# Mutating a minibinder against a Simonsiella muelleri thioester hydrolase

The target is the YbgC/YbaW family acyl-CoA thioester hydrolase from Simonsiella muelleri.

Target sequence: MSHSIYIHNFHLDGYGHVNNARYLEFLEQARWHYFQQLNMSEILRQIQLVVVHLDIQYRQAIECDETILIDTHILSAQSRRLMLQQIIRLSGSLKIAAQANVTLMPTQNGKTFRLPETVLQKFNQLISQEK

Starting binder sequence: GKREYEARYQFRFDDDDDDEASARRLARRFARYLRRNYLSAFGRSVTVRASLRADEAYALDPKGRPTRRRLSFTLTITVYIYD

All the structures and binding effects described here are computed, and none has been measured.

## Round 1: F42R

Taken on its own, F42R is predicted to disfavor binding. In the starting design, Phe42 on the binder's first helix rests against the target's Met105, Thr107 and Gly110. With arginine there, the binder cannot be placed reliably on the target. This patch offers no acidic partner, so it probably suits a nonpolar ring better than a charged group. The starting design remains the running best.

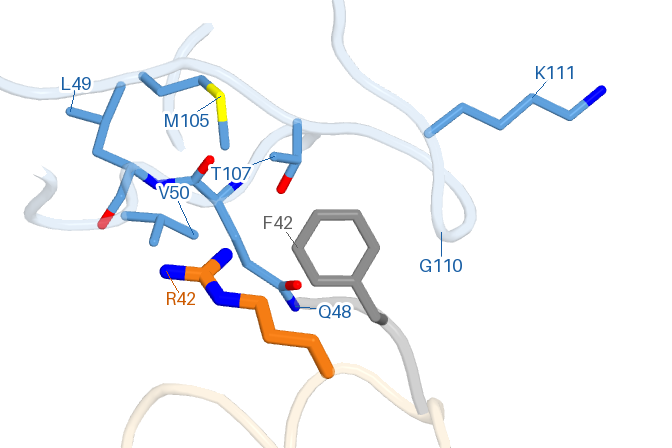
F42R laid onto the earlier pose, with the old side chain gray, the new one orange, and target residues including Met105, Thr107 and Gly110 blue. The close-ups each come from a single predicted structure, whose polar contacts are dashed; some don't hold up in repeat predictions, and the text doesn't count them.

## Round 2: E4I

If the binder takes on E4I, its engagement with the target is expected to be enhanced. Glu4, early in the binder's first strand, has no lasting contact with the target, and Ile4 only grazes target Gly110.

Elsewhere, binder Gln10 gains a hydrogen bond to target His53, and binder Phe11 reaches target Leu24. Binder Tyr9 loses its hydrogen bond to the backbone of target Val51, and binder Asp14 stops leaning on target Arg59. Isoleucine favors β structure, so the benefit may come indirectly from a steadier strand. E4I is carried forward.

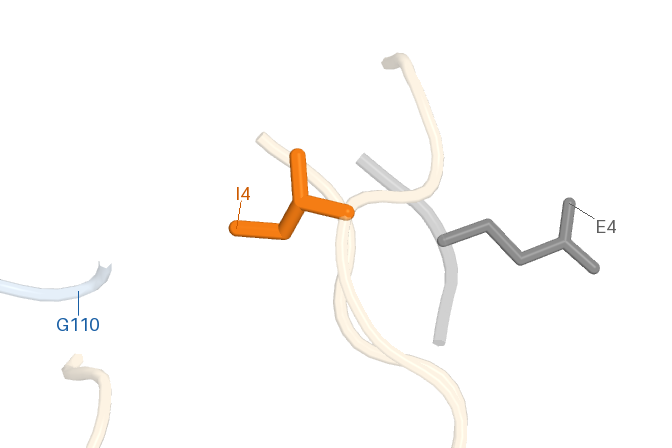
E4I beside target Gly110.

## Round 3: F11D

As a variant of the running best, F11D is predicted to be a much weaker binder. Phe11 projects from the binder's strand onto the target's Leu24, Ile56 and Tyr58, whereas the aspartate variant yields no dependable model of the complex. Burying a carboxylate among those side chains would probably be costly, and aspartate is also a poor strand former. Phe11 stays.

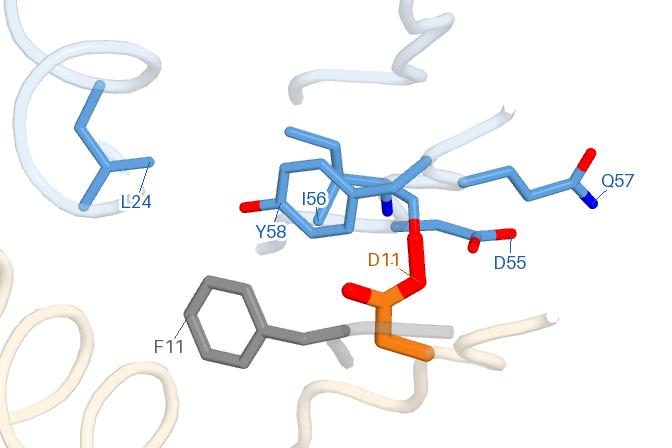
F11D with target Leu24 and the stretch from Asp55 to Tyr58.

## Round 4: A7Y

By itself, A7Y appears in the models to disfavor binding. Either side chain at this strand position touches target Val52. With tyrosine, binder Tyr9 gains contacts along target Val51 to His53, but binder Arg8 loses its backbone hydrogen bonds with target Val52 and Leu54, and binder Gln10 lets go of target His53. The larger ring seems to be accommodated at the expense of strand pairing, and the mutation is dropped.

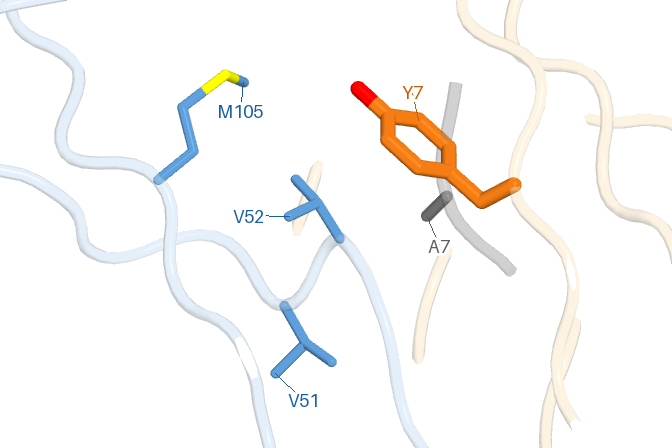
A7Y near target Val51, Val52 and Met105.

## Round 5: R12Q

With R12Q, the binder's predicted engagement is severely impaired. Arg12, on the binder's strand, pairs through its backbone with target Ile56 and Tyr58. It also forms a salt bridge with target Asp55, and both lies against and hydrogen-bonds to target Gln57. The glutamine variant has no convincing placement. A shorter, neutral side chain may fail to hold Asp55, although there is no reliable geometry to confirm that. Arg12 is retained.

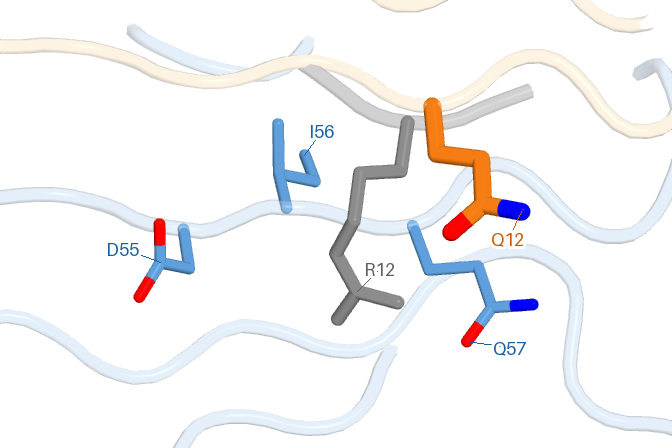
R12Q opposite target Asp55, Ile56 and Gln57.

## Round 6: L26A

L26A makes the running best a weaker binder in the predictions. Leu26, on the binder's first helix, sits against target Asn20, while alanine makes no persistent contact with the target. A methyl group is probably too short to span the gap, leaving this part of the helix with less support. Leucine stays.

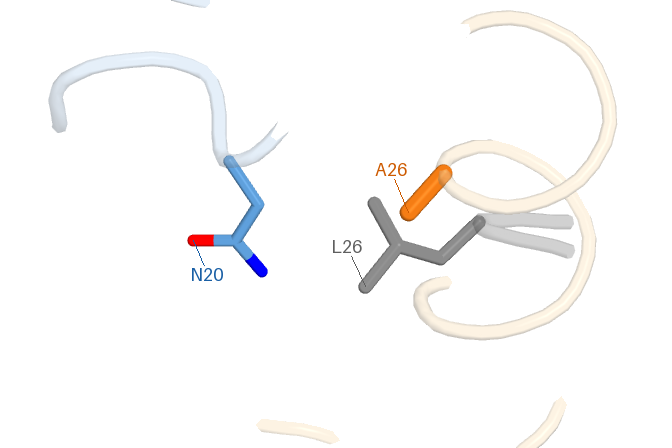
L26A next to target Asn20.

## Round 7: R12E

On its own, R12E is computed to disfavor binding strongly. The mutation reverses the charge at the strand position that bridges to target Asp55 and contacts target Gln57, and no trustworthy bound arrangement emerges. Repulsion from Asp55 is plausible, but neutral glutamine also fares very badly, so losing arginine's interactions may be enough. The running best is unchanged.

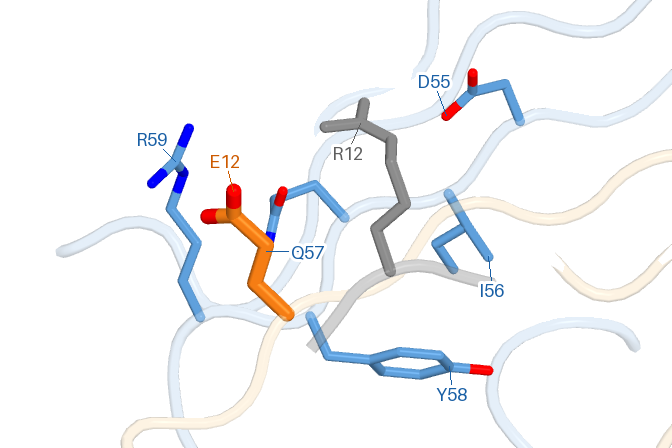
R12E laid onto the earlier pose, alongside target Asp55 through Arg59.

## Round 8: F13Y

If the binder takes on F13Y, its engagement is expected to be greatly impaired. Phe13 ends the binder's first strand against target Tyr58, and tyrosine keeps that contact. Farther back, binder Arg8 loses its backbone hydrogen bond with target Val52. The added hydroxyl may be hard to accommodate, but the contacts do not account for so large a penalty. The mutation is discarded.

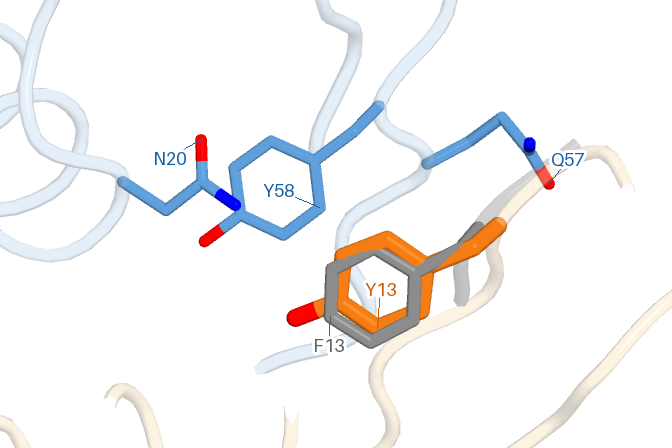
F13Y among target Asn20, Gln57 and Tyr58.

## Round 9: F11Q

Compared with the running best, F11Q is modelled as a far weaker binder. The ring that meets target Leu24, Ile56 and Tyr58 is again removed from the strand, and again the binder's position becomes uncertain. Since glutamine is neutral, charge cannot be the common cause. Both replacements suggest a need for hydrophobic bulk, whether for the interface or for the binder's own fold. Phe11 is kept.

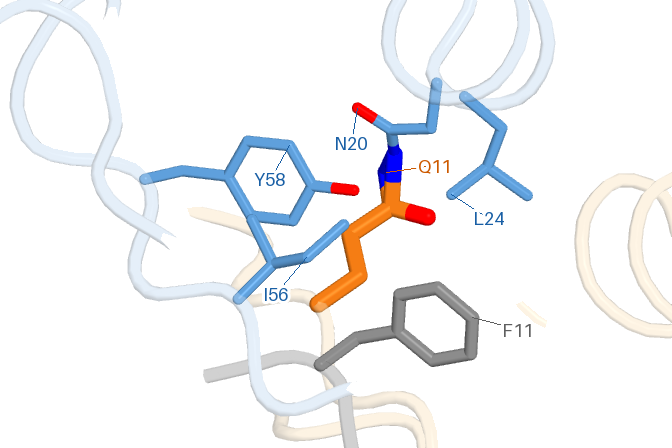
F11Q with target Asn20, Leu24, Ile56 and Tyr58.

## Round 10: Y9H

Taken alone, Y9H is predicted to disfavor binding heavily. Tyr9, midway along the binder's strand, lies on target Val51 and Leu54, but the histidine variant does not settle into a credible complex. Those aliphatic side chains probably make poor neighbors for a polar imidazole, aromatic though it is. Y9H is not carried forward.

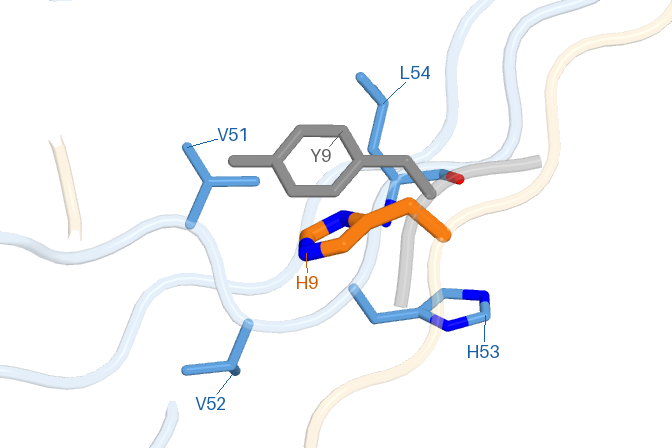
Y9H facing target Val51 through Leu54.

## Round 11: R12K

Should the binder take on R12K, its computed engagement is impaired. Lys12 preserves the strand's backbone pairing with target Ile56 and Tyr58 and still lies along target Gln57. However, the salt bridge to target Asp55 and the side-chain hydrogen bond to Gln57 disappear, as does the bond from binder Gln10 to target His53. Positive charge alone seems insufficient, perhaps because lysine lacks arginine's broad array of hydrogen-bond donors. Arginine remains.

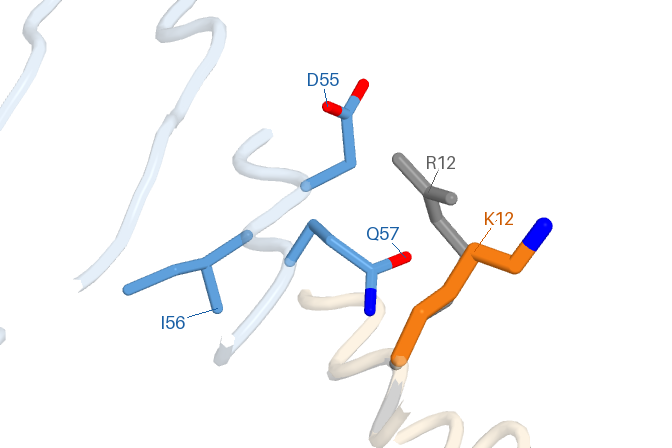
R12K beside target Asp55, Ile56 and Gln57.

## Round 12: R12H

As a variant of the running best, R12H is predicted to be about as effective a binder. His12 keeps the backbone pairing and rests on target Gln57, though without arginine's side-chain hydrogen bond to it. In place of the salt bridge, it hydrogen-bonds to target Asp55.

Of the replacements tried here, only histidine is seen to engage Asp55, and only histidine holds level. That suggests a well-placed bond to this carboxylate matters more than formal charge. With no clear gain, the running best keeps Arg12.

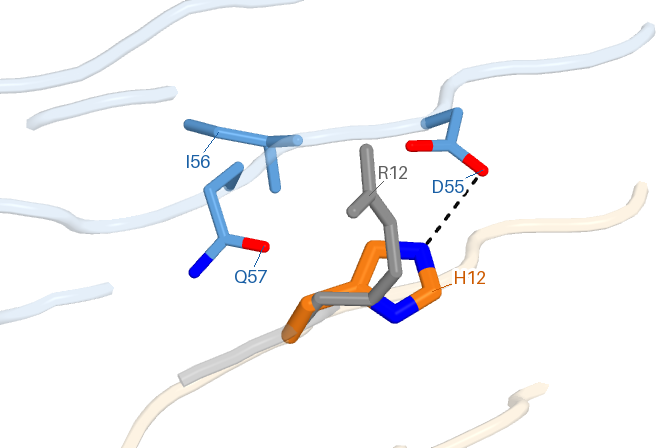
R12H across from target Asp55, Ile56 and Gln57.

## Round 13: F13L

In isolation, F13L appears to disfavor binding in the models. Leucine at the end of the strand still touches target Tyr58, so the contacts alone do not explain the decline. With tyrosine also disfavored, a reasonable inference is that the site prefers a flat, wholly nonpolar ring. Phe13 stays.

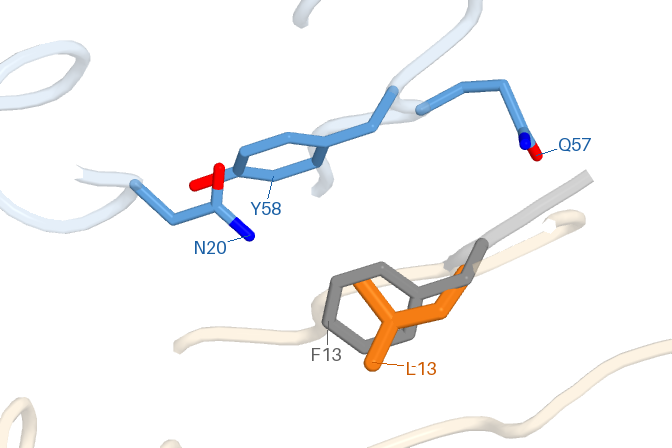
F13L near target Asn20, Gln57 and Tyr58.

## Round 14: Y9V

If the binder takes on Y9V, its engagement is expected to be greatly enhanced. Tyr9 touches both Val51 and Leu54 of the target, whereas Val9 touches only Leu54. Elsewhere, binder Arg3 gains a hydrogen bond to the backbone of target Gly110, binder Asp14 settles back against target Arg59, and binder Leu26 reaches target Ala21. Binder Phe11, meanwhile, loses contact with target Leu24, Ile56 and Tyr58.

Valine is compact and well suited to a strand, and unlike histidine it is fully nonpolar. It may let the whole binder seat more comfortably, although this mix of gains and losses does not clearly explain the size of the effect. Y9V joins E4I in the running best.

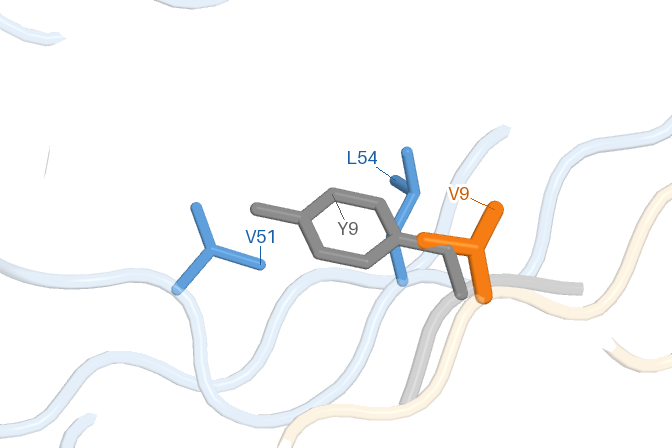
Y9V with target Val51 and Leu54.

## Round 15: R8K

Set against the running best, R8K is modelled as a roughly equal binder. Arginine and lysine at this strand position make the same backbone hydrogen bonds with target Val52 and Leu54, and both lie against target His53. Unlike at binder position 12, there is no salt bridge to lose, which probably explains why the same swap is tolerated here. Arg8 is left in place.

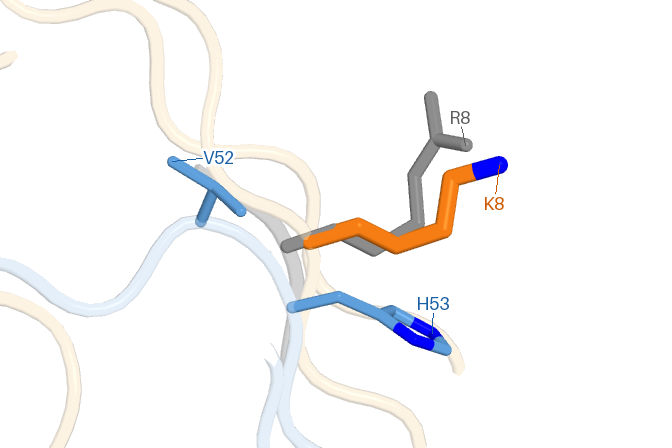
R8K alongside target Val52 and His53.

## Round 16: A41N

Taken on its own, A41N is predicted to disfavor binding sharply. Ala41, on the binder's first helix, contacts target Gln48, and asparagine extends that contact to target Val50. One turn away, however, binder Asn37 loses its own contact with Val50 and its hydrogen bonds to the backbone of target Leu49 and Val51.

The larger side chain seems to dislodge a well-anchored neighbor, and a backbone hydrogen bond gained between binder Arg12 and target Gln57 does not compensate. Ala41 is retained.

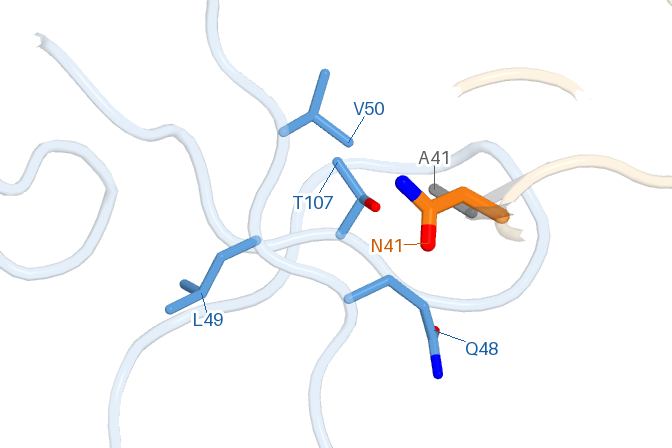
A41N among target Gln48, Leu49, Val50 and Thr107.

## Round 17: R29N

With R29N, the binder's engagement is expected to be essentially preserved. Both side chains at this helix position touch target Ala21. Binder Phe30 gains a contact with target Leu54, while binder Arg12 no longer rests on target Gln57. Touching a small alanine apparently requires neither arginine's length nor its charge. The mutation is not adopted.

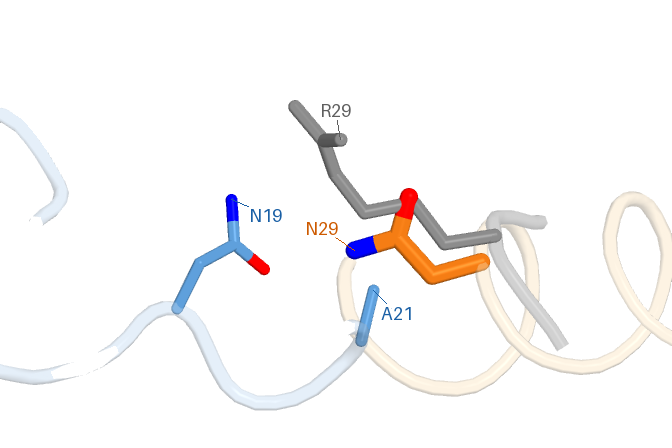
R29N beside target Asn19 and Ala21.

## Round 18: R3L

As a variant of the running best, R3L is computed to bind about equally well. Arg3, near the start of the strand, hydrogen-bonds to the backbone of target Gly110, whereas leucine finds no regular partner.

Binder Val9 gains contact with target Val52, and binder Phe11 with target Val51 and Leu54. In exchange, binder Ala7 leaves target Val52, and binder Arg8 loses its backbone bond with Val52 and its contact with target His53. These shifts may roughly cancel, and the bond to Gly110 appears dispensable. Arg3 stays.

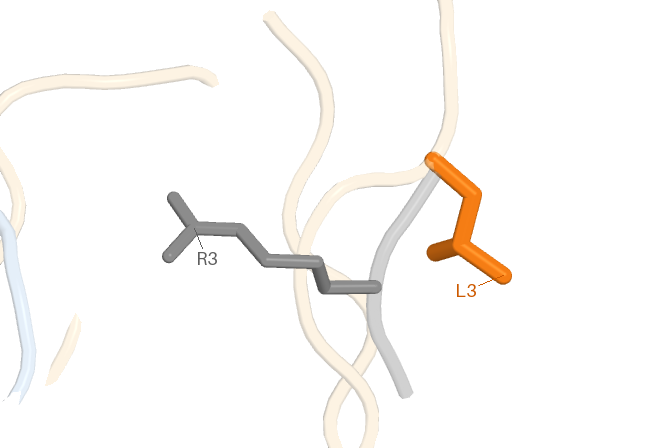
R3L, with the old binder laid onto the new pose and no target residue near enough to draw.

## The resulting design

The best design overall is E4I/Y9V. It is predicted to bind far better than the starting design, and its interface is modelled with confidence.

Final binder sequence: GKRIYEARVQFRFDDDDDDEASARRLARRFARYLRRNYLSAFGRSVTVRASLRADEAYALDPKGRPTRRRLSFTLTITVYIYD

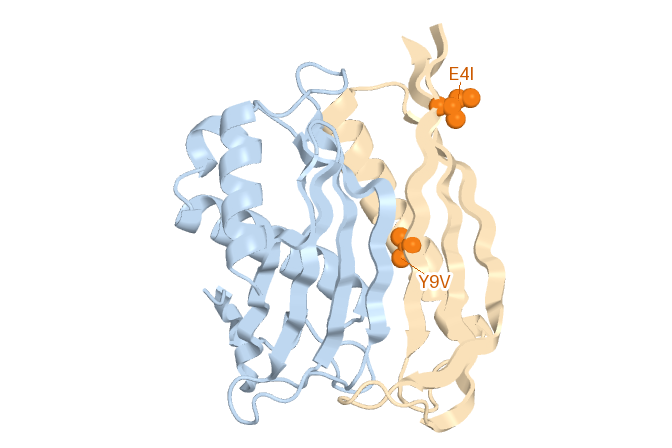
The whole final complex, with the target pale blue, the binder pale orange and the E4I/Y9V side chains as orange spheres.

## What this target wants from a binder

The predictions favor a binder strand that pairs with the target's backbone at Val52, Leu54, Ile56 and Tyr58, through binder positions 8, 10 and 12 and the adjoining loop residue Asp14. Along that strand they prefer β-branched nonpolar residues at 4 and 9, alanine over a bulky ring at 7, and phenylalanine at 11 and 13. Position 11 was varied only before Y9V removed its target contacts, so its role in the final design is less certain. Position 12 does best with a side chain that engages target Asp55, either arginine or histidine.

On the binder's helix, the models favor leucine's reach at 26, a small residue at 41 that leaves binder Asn37 bonded to the target's backbone, and phenylalanine over arginine at 42. Binder Phe30, Tyr33, Leu34 and Tyr38 also line the interface but are untested. Binder positions 3, 8 and 29 each tolerate the replacement tried.

The predictions argue against polar replacements at binder positions 9 and 11, an added hydroxyl or an aliphatic substitute at 13, relying on positive charge alone at 12, and extra bulk that costs neighboring residues their hydrogen bonds to the target's backbone.